Reworking a minibinder against an HD superfamily hydrolase

A phenylalanine near the end of the target chain lay in a patch of nonpolar side chains, with arginines around the rim. This was the binding site on an HD superfamily hydrolase from Desulfovibrionaceae, and the design set against it was a minibinder of 74 residues. All structures here were predicted, and every verdict on binding was computed from those models rather than measured.

Target sequence: MNTLAVVSTGSSPHEKAGSDIYPLENFWFPTFSGSLFDVLDHTTRDINIRDIAHSLSMQCRFGGHCQRYYSLAEHCVILSRLVDKRLALCALLHEAAHAYVQEMSVPLRPLLEGYQELAQRIWGTVAKRFHLPATLPEAIRKSDLRLLATEIEFLLLPTPKPWLPGVRPYTLEALGIKHSKQLGLLPREARQHYLERFAELVV

Starting binder sequence: VDLSLISSKDIGDYPFPSERSRELARRRQAALNEIRALLASDSSDHERLDRLFDEVISLKHQLEASVAEDEAAA

A model of the two together, with the target as the first chain:
């Protein structure tokens, strides 16, 4: 019975502590809904919208360095309202692979061997599950960059150098809010909004 | 027809040319209405929500295919 798999290299635990301490005989983890997701061996049947909504609502953007909690789920809901209606579902789901391979900050991603390939593979499965294009439309990328500039302006302290020079943020009016303090839903509320938006868009 | 342009509240009454497309659209709208009700009540019936979300995704795919058949037959 394989209960807590120990990486078996034939070394004593103390001698191999640096290489084989962690039991990696399998590549699955349990999801919020109680399913198992194998990062190397999965199908569209393993993709569940409640798992996505929950995981994205529990992941704070900016590595947690924003001045108040701000989730991937909230980001995706806002983006889905900024793009053309025909792109809204794709925008809502564009971060969904990060429910299964957690979001890394942009400067870290190229330093993490295999991360981007794995994230792209999982995105492919998500895109098939929801009947989305495998290549993200350019209009979504463009709006996402502008939303990032907006989020930097309202959620981070000013920096001595601009992080995104030349990128014009959205106005509060474009976001449909009156005050920047309306950003920063806590996880339960962000998850609820995400699921409601999904239900609006799966027509 | 571009289904993404039809409101989720109106799709069950949209005048698709075939009975199959109309039936799929009605079933899909009913499932969406139930999802909205469960979300509005903050329901803890997670299995039902999962089934309804899966059903809506499946019905969207089936409706798209059925509409494409209708248009090819026209």
């Amino acid at each position: 019975m394989n209960t807590l798999a120990v990486v078996s290299t034939g070394s004593s635990p103390h001698e191999k502590a640096g290489s084989d301490i962690y039991p990696l005989e399998n590549f699955w983890f349990p999801t919020f809904s109680g399913s198992l997701f194998d990062v190397l061996d999965h199908t569209t049947r393993d993709i569940n919208i409640r798992d996505i909504a929950h995981s994205l609502s529990m992941q704070c953007r900016f590595g947690g360095h924003c001045q108040r909690y701000y989730s991937l789920a909230e980001h995706c809901v806002i983006l889905s309202r900024l793009v053309d209606k025909r792109l809204a579902l794709c925008a809502l789901l564009h971060e969904a692979a990060h429910a299964y391979v957690q979001e890394m900050s942009v400067p870290l991603r190229p330093l993490l061997e295999g991360y981007q390939e794995l994230a792209q593979r999982i995105w492919g499965t998500v895109a098939k599950r929801f009947h989305l294009p495998a290549t993200l439309p350019e209009a979504i990328r463009k709006s996402d960059l502008r939303l990032l500039a907006t989020e930097i302006e309202f959620l981070l302290l000013p920096t001595p150098k601009p992080w995104l020079p030349g990128v014009r943020p959205y106005t509060l009016e474009a976001l449909g809010i009156k005050h920047s303090k309306q950003l920063g839903l806590l996880p339960r509320e962000a998850r609820q909004h995400y699921l409601e938006r999904f239900a609006e868009l799966v027509v | 027809v571009d289904l993404s342009l039809i409101s989720s509240k109106d799709i069950g009454d949209y005048p698709f040319p075939s009975e199959r497309s109309r039936e799929l659209a009605r079933r899909r709208q009913a499932a969406l209405n139930e999802i909205r009700a469960l979300l509005a009540s903050d329901s803890s019936d997670h299995e039902r929500l999962d089934r309804l979300f899966d059903e809506v995704i499946s019905l969207k795919h089936q409706l798209e295919a059925s509409v494409a058949e209708d248009e090819a037959a026209a």

In the starting model, the binder's second helix laid F53, V56 and I57 across that phenylalanine, F198, and its target neighbours I49, F130, L195 and V202. Binder D50 and D54 formed salt bridges with target R50 and R129, respectively, while the first helix and the loops made further contacts. Each trial made one replacement in the template, meaning the best design up to that point.

Trial 1 made the replacement S7L in the binder's opening loop, and the result was expected to be a weaker binder. The serine had only grazed target V203, and with leucine the complex could not be modelled reliably. So faint a contact did not explain the loss. The template kept S7.

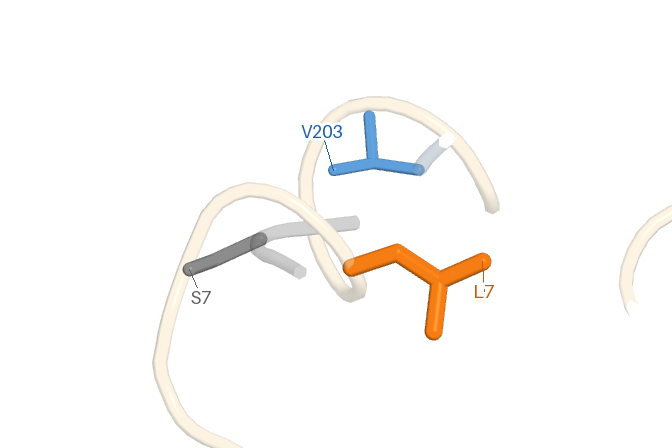
S7L is shown beside target V203, with the old side chain in gray, the new one in orange and the target in blue. The close-ups each come from a single predicted structure, whose polar contacts are dashed; the text goes by what most predictions agree on, which may be fewer bonds.

Trial 2 introduced H61F in the second helix, giving what was expected to be a stronger binder. Histidine had rested against target H131 alone, whereas phenylalanine kept that contact and also reached target F130. The larger, nonpolar ring probably covered this edge of the hydrophobic patch better. H61F became part of the template.

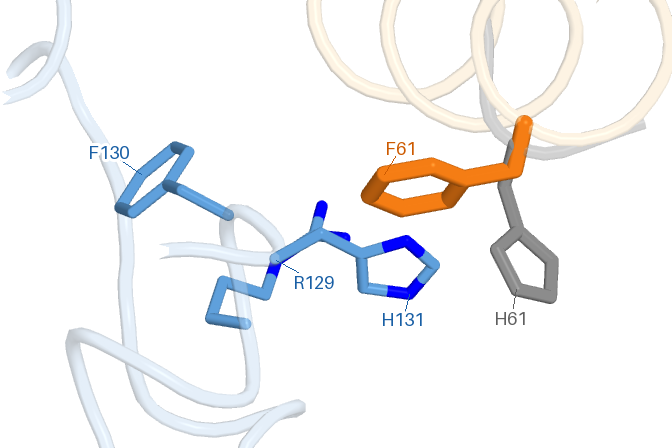
H61F is shown with target R129, F130 and H131.

Trial 3 changed the same position with F61R, and a far weaker binder was expected. Where phenylalanine had lain against target F130 and H131, arginine left the binder without a dependable placement. A flexible, positive side chain was plausibly a poor substitute for the ring, especially near the like charge of target R129. F61 stayed.

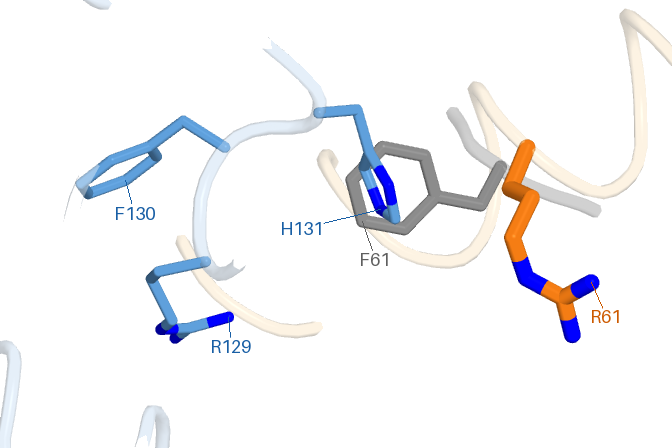
F61R is shown near target R129, F130 and H131.

In trial 4, F61L produced a design expected to be a weaker binder than the template. Leucine still met target H131 but no longer reached F130, and binder I57 lost its contact with target R129. Hydrophobicity alone therefore seemed insufficient here, and the ring's reach and flat shape probably mattered too. The template again kept F61.

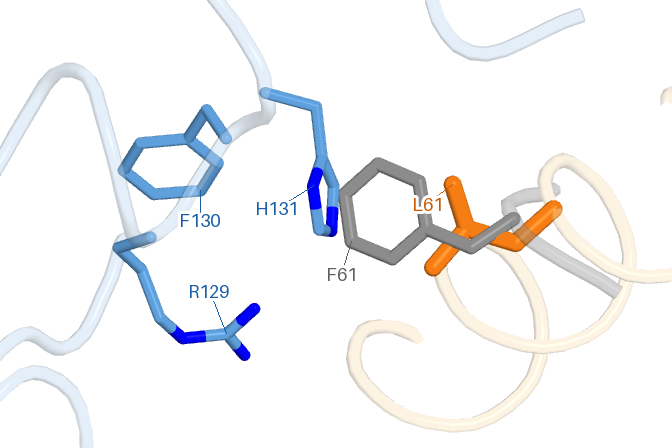
F61L appears alongside target R129, F130 and H131.

Trial 5 tested F53L in the second helix, and this variant was expected to be a weaker binder. The phenylalanine had nestled among target I49, L195 and F198, while the leucine version yielded no trustworthy complex. The smaller side chain may have been unable to span those nonpolar partners. F53 was retained.

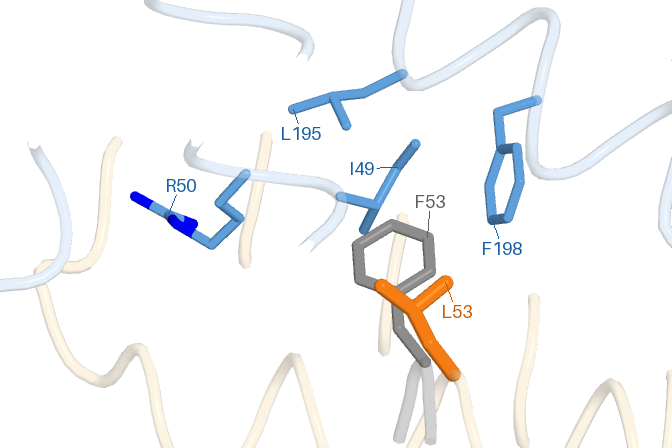
F53L is shown among target I49, R50, L195 and F198.

With D54H, one residue along the helix, trial 6 gave what was expected to be a much weaker binder. Aspartate had formed a salt bridge with target R129, and with histidine the binder's placement became uncertain. Histidine is mostly uncharged at neutral pH, so losing the charge pair was the likely cause. The template kept D54.

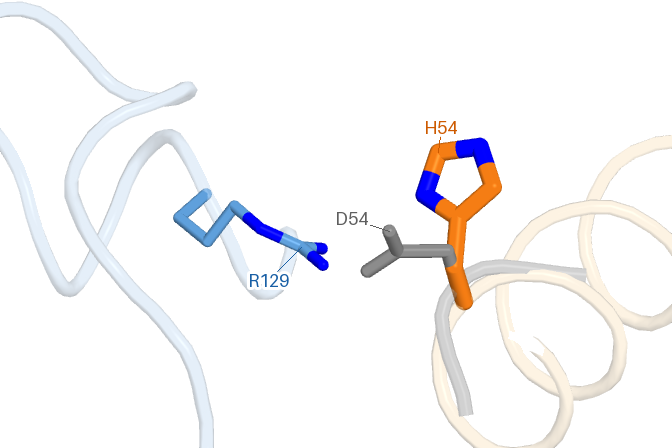
D54H is shown with target R129.

Trial 7 placed L5Q in the opening loop, and the design was expected to bind about as well as the template. Leucine had leaned on target R86, whereas glutamine only brushed target K85 and R86. Packing against these long, flexible side chains apparently contributed little. The replacement was not carried forward.

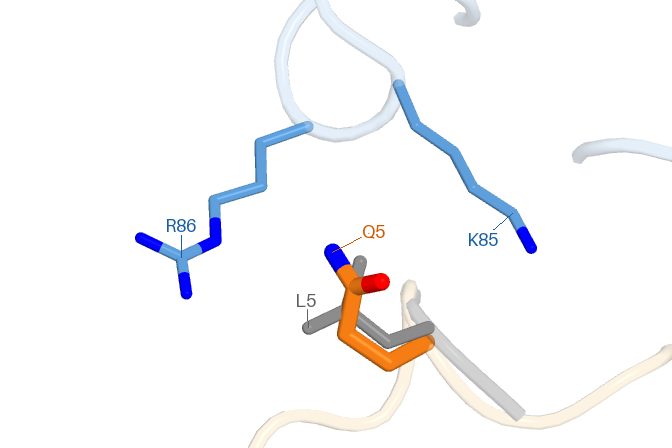
L5Q is shown beside target K85 and R86.

Trial 8 made L39F in the first helix, and the variant was expected to be a far weaker binder. Leucine had fitted against target L195 and E196 while its backbone made a hydrogen bond to target Q192. No reliable arrangement emerged with phenylalanine. Because the backbone came so close to the target, there may have been too little room for a rigid ring. L39 remained.

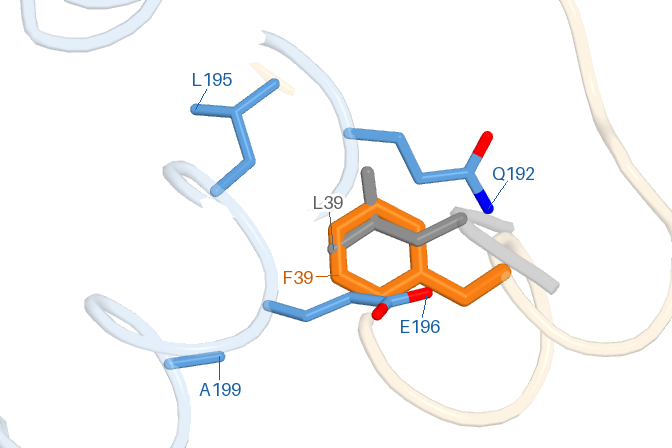
L39F is shown with target Q192, L195, E196 and A199.

A stronger binder was expected from S58D, the replacement in trial 9. The serine, on the second helix, had made no consistent contact with the target. Aspartate formed salt bridges with target R45 and R129, and binder F53 gained a contact with target R50. The new carboxylate probably helped by placing negative charge within reach of arginines that serine had left unengaged. The template now carried H61F/S58D.

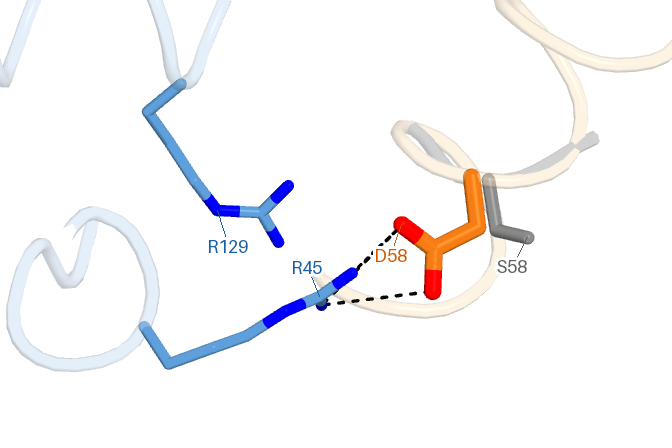
S58D is shown with target R45 and R129.

Trial 10 tried F53Y, which was expected to make a much weaker binder. In the template, the ring touched target I49, R50, L195 and F198, but the tyrosine version could not be positioned with confidence. Tyrosine adds only a hydroxyl, which may have been crowded or buried without a hydrogen-bond partner. Together with F53L, this suggested a pocket closely matched to phenylalanine, and the template kept it.

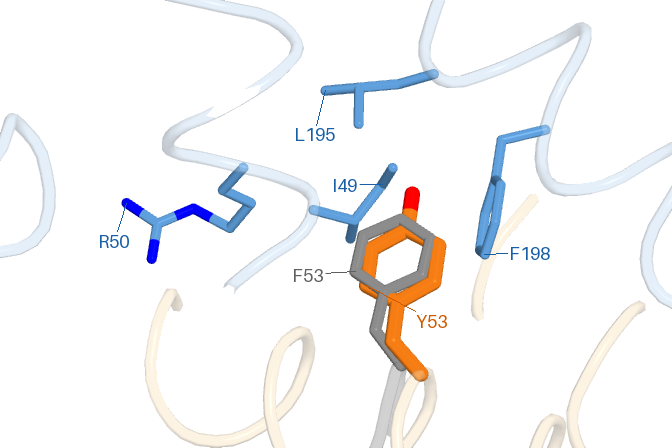
F53Y appears among target I49, R50, L195 and F198.

Trial 11 brought R28Q into the first helix, and the design was expected to be a far stronger binder. Arginine had lain against target V203 and made hydrogen bonds to the backbone of V202 and V203. Glutamine kept only the packing against V203. Elsewhere, however, binder S8 gained a hydrogen bond to the backbone of target A199, binder I11 met target V203, and binder K60 met target V202. The shorter, neutral side chain may have let the surrounding binder settle around the end of the target chain, so that a local loss of hydrogen bonds bought a broader fit. The template became H61F/S58D/R28Q.

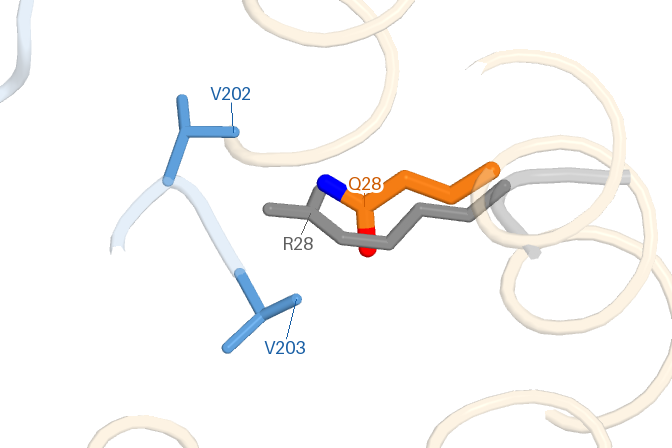
R28Q is shown beside target V202 and V203.

In trial 12, E47P left the expected binding essentially unchanged. Neither glutamate nor proline made a lasting contact with the target. Proline often disrupts a helix, but this position lay near the start of the second helix, where it is usually easier to accommodate. The template kept E47.

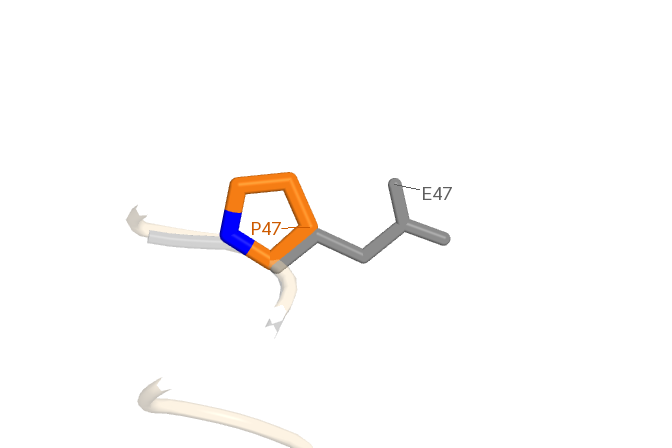
E47P is shown with no target residue near enough to be drawn.

Trial 13 made the neighbouring replacement H46D, and a binder of similar strength was expected. Histidine had rested on target R50, and aspartate preserved that contact while adding a salt bridge to it. Meanwhile, the backbone of binder L5 lost a hydrogen bond to target K85. That loss may have offset the gain, or another carboxylate may have offered little to an arginine already paired with binder D50. H46 stayed.

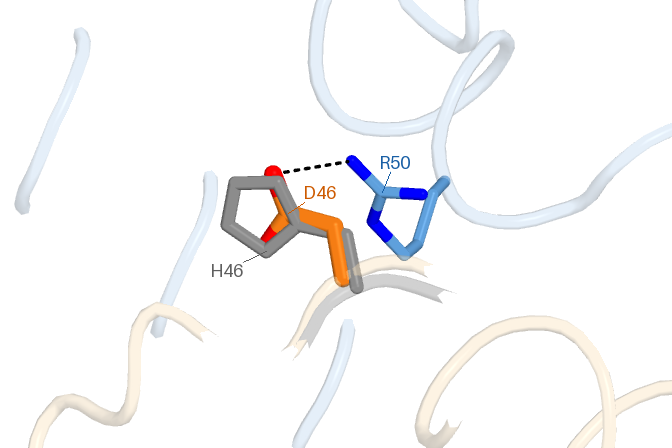
H46D is shown with target R50.

Trial 14 shortened a side chain in the opening loop with I11V, and the variant was expected to bind on a par with the template. Both residues touched target V203. Binder L3 also came into contact with V203 while binder Q28 lost touch with it, suggesting that the packing was merely redistributed. I11 was retained.

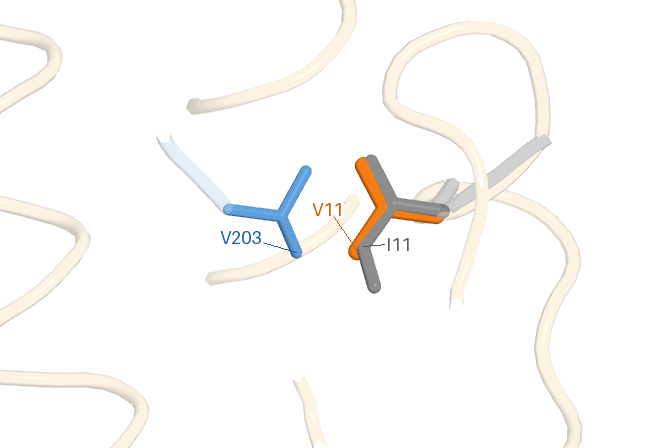
I11V is shown beside target V203.

Trial 15 introduced L39Q in the first helix, giving a design expected to be a weaker binder. Glutamine only skimmed target L195 and E196, where leucine had packed, and the backbone hydrogen bond to target Q192 disappeared. So did the one from binder L5 to target K85. A polar, flexible side chain probably seated this helix less securely. The template kept L39.

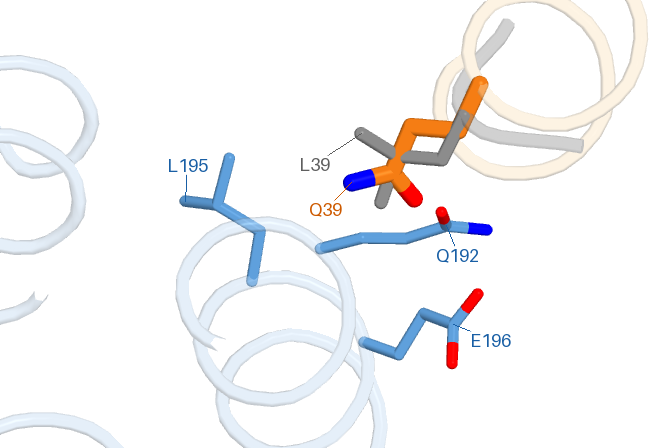
L39Q is shown with target Q192, L195 and E196.

From L39P in trial 16, a weaker binder was expected. Proline held none of leucine's contacts with target Q192, L195 and E196, and new hydrogen bonds from binder H46 to target R50 evidently did not compensate. Proline lacks leucine's reach and may also have distorted the helix. The replacements at this position together pointed to a need for a medium-sized, nonpolar residue suited to a helix. L39 stayed.

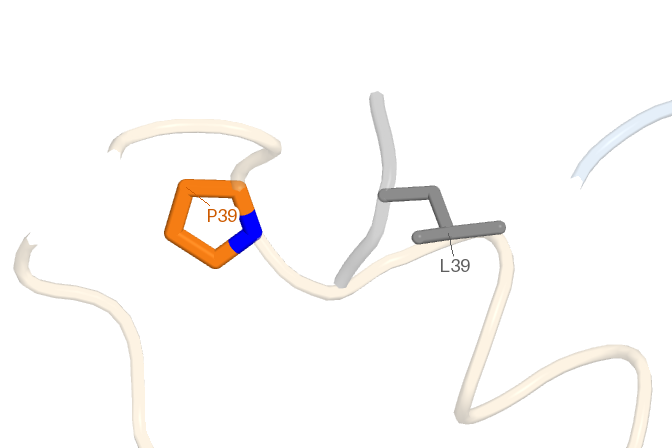
L39P is shown with the old binder laid onto the new pose and no target residue near enough to be drawn.

The best design overall was the template from trial 11, carrying R28Q/S58D/H61F. It was expected to be a far stronger binder than the starting design, and its interface was predicted with confidence.

Final binder sequence: VDLSLISSKDIGDYPFPSERSRELARRQQAALNEIRALLASDSSDHERLDRLFDEVIDLKFQLEASVAEDEAAA

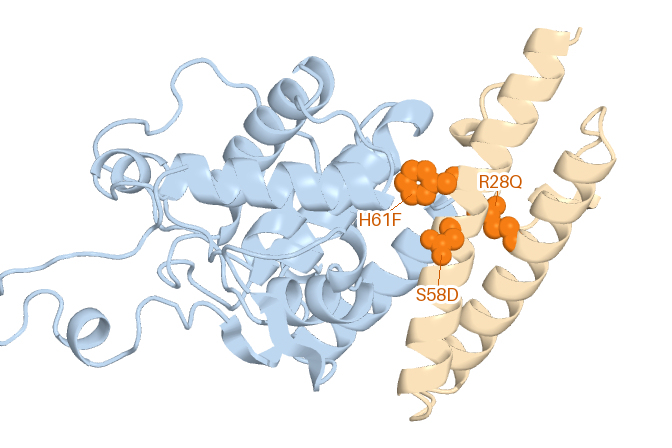
The whole final complex is shown with the target in pale blue, the binder in pale orange and the side chains of R28Q/S58D/H61F as orange spheres.

Against this target, the predictions favored a closely fitted nonpolar centre. Binder F53 sat among target I49, L195 and F198, accompanied by the untested V56 and I57 on its own helix. Binder F61 supplied an aromatic ring that ended up against target R129 and H131, and binder L39 seated the first helix on target L195 and E196. Around this centre, the models favored acidic side chains facing the target's arginines, notably binder D54 with R129 and binder D58 with R45 and R129. Binder D42 and D50 made similar pairs but were never varied. Near the end of the target chain, glutamine was much preferred to arginine at binder position 28.

The predictions argued against leucine or tyrosine at binder position 53, leucine or arginine at 61, histidine at 54, leucine at 7, and phenylalanine, glutamine or proline at 39. The replacements tried at 5, 11, 46 and 47 made little difference. Overall, they favored matching the size and shape of each nonpolar contact, offering negative charge to unpaired arginines, and leaving room for the binder to close around target V202 and V203.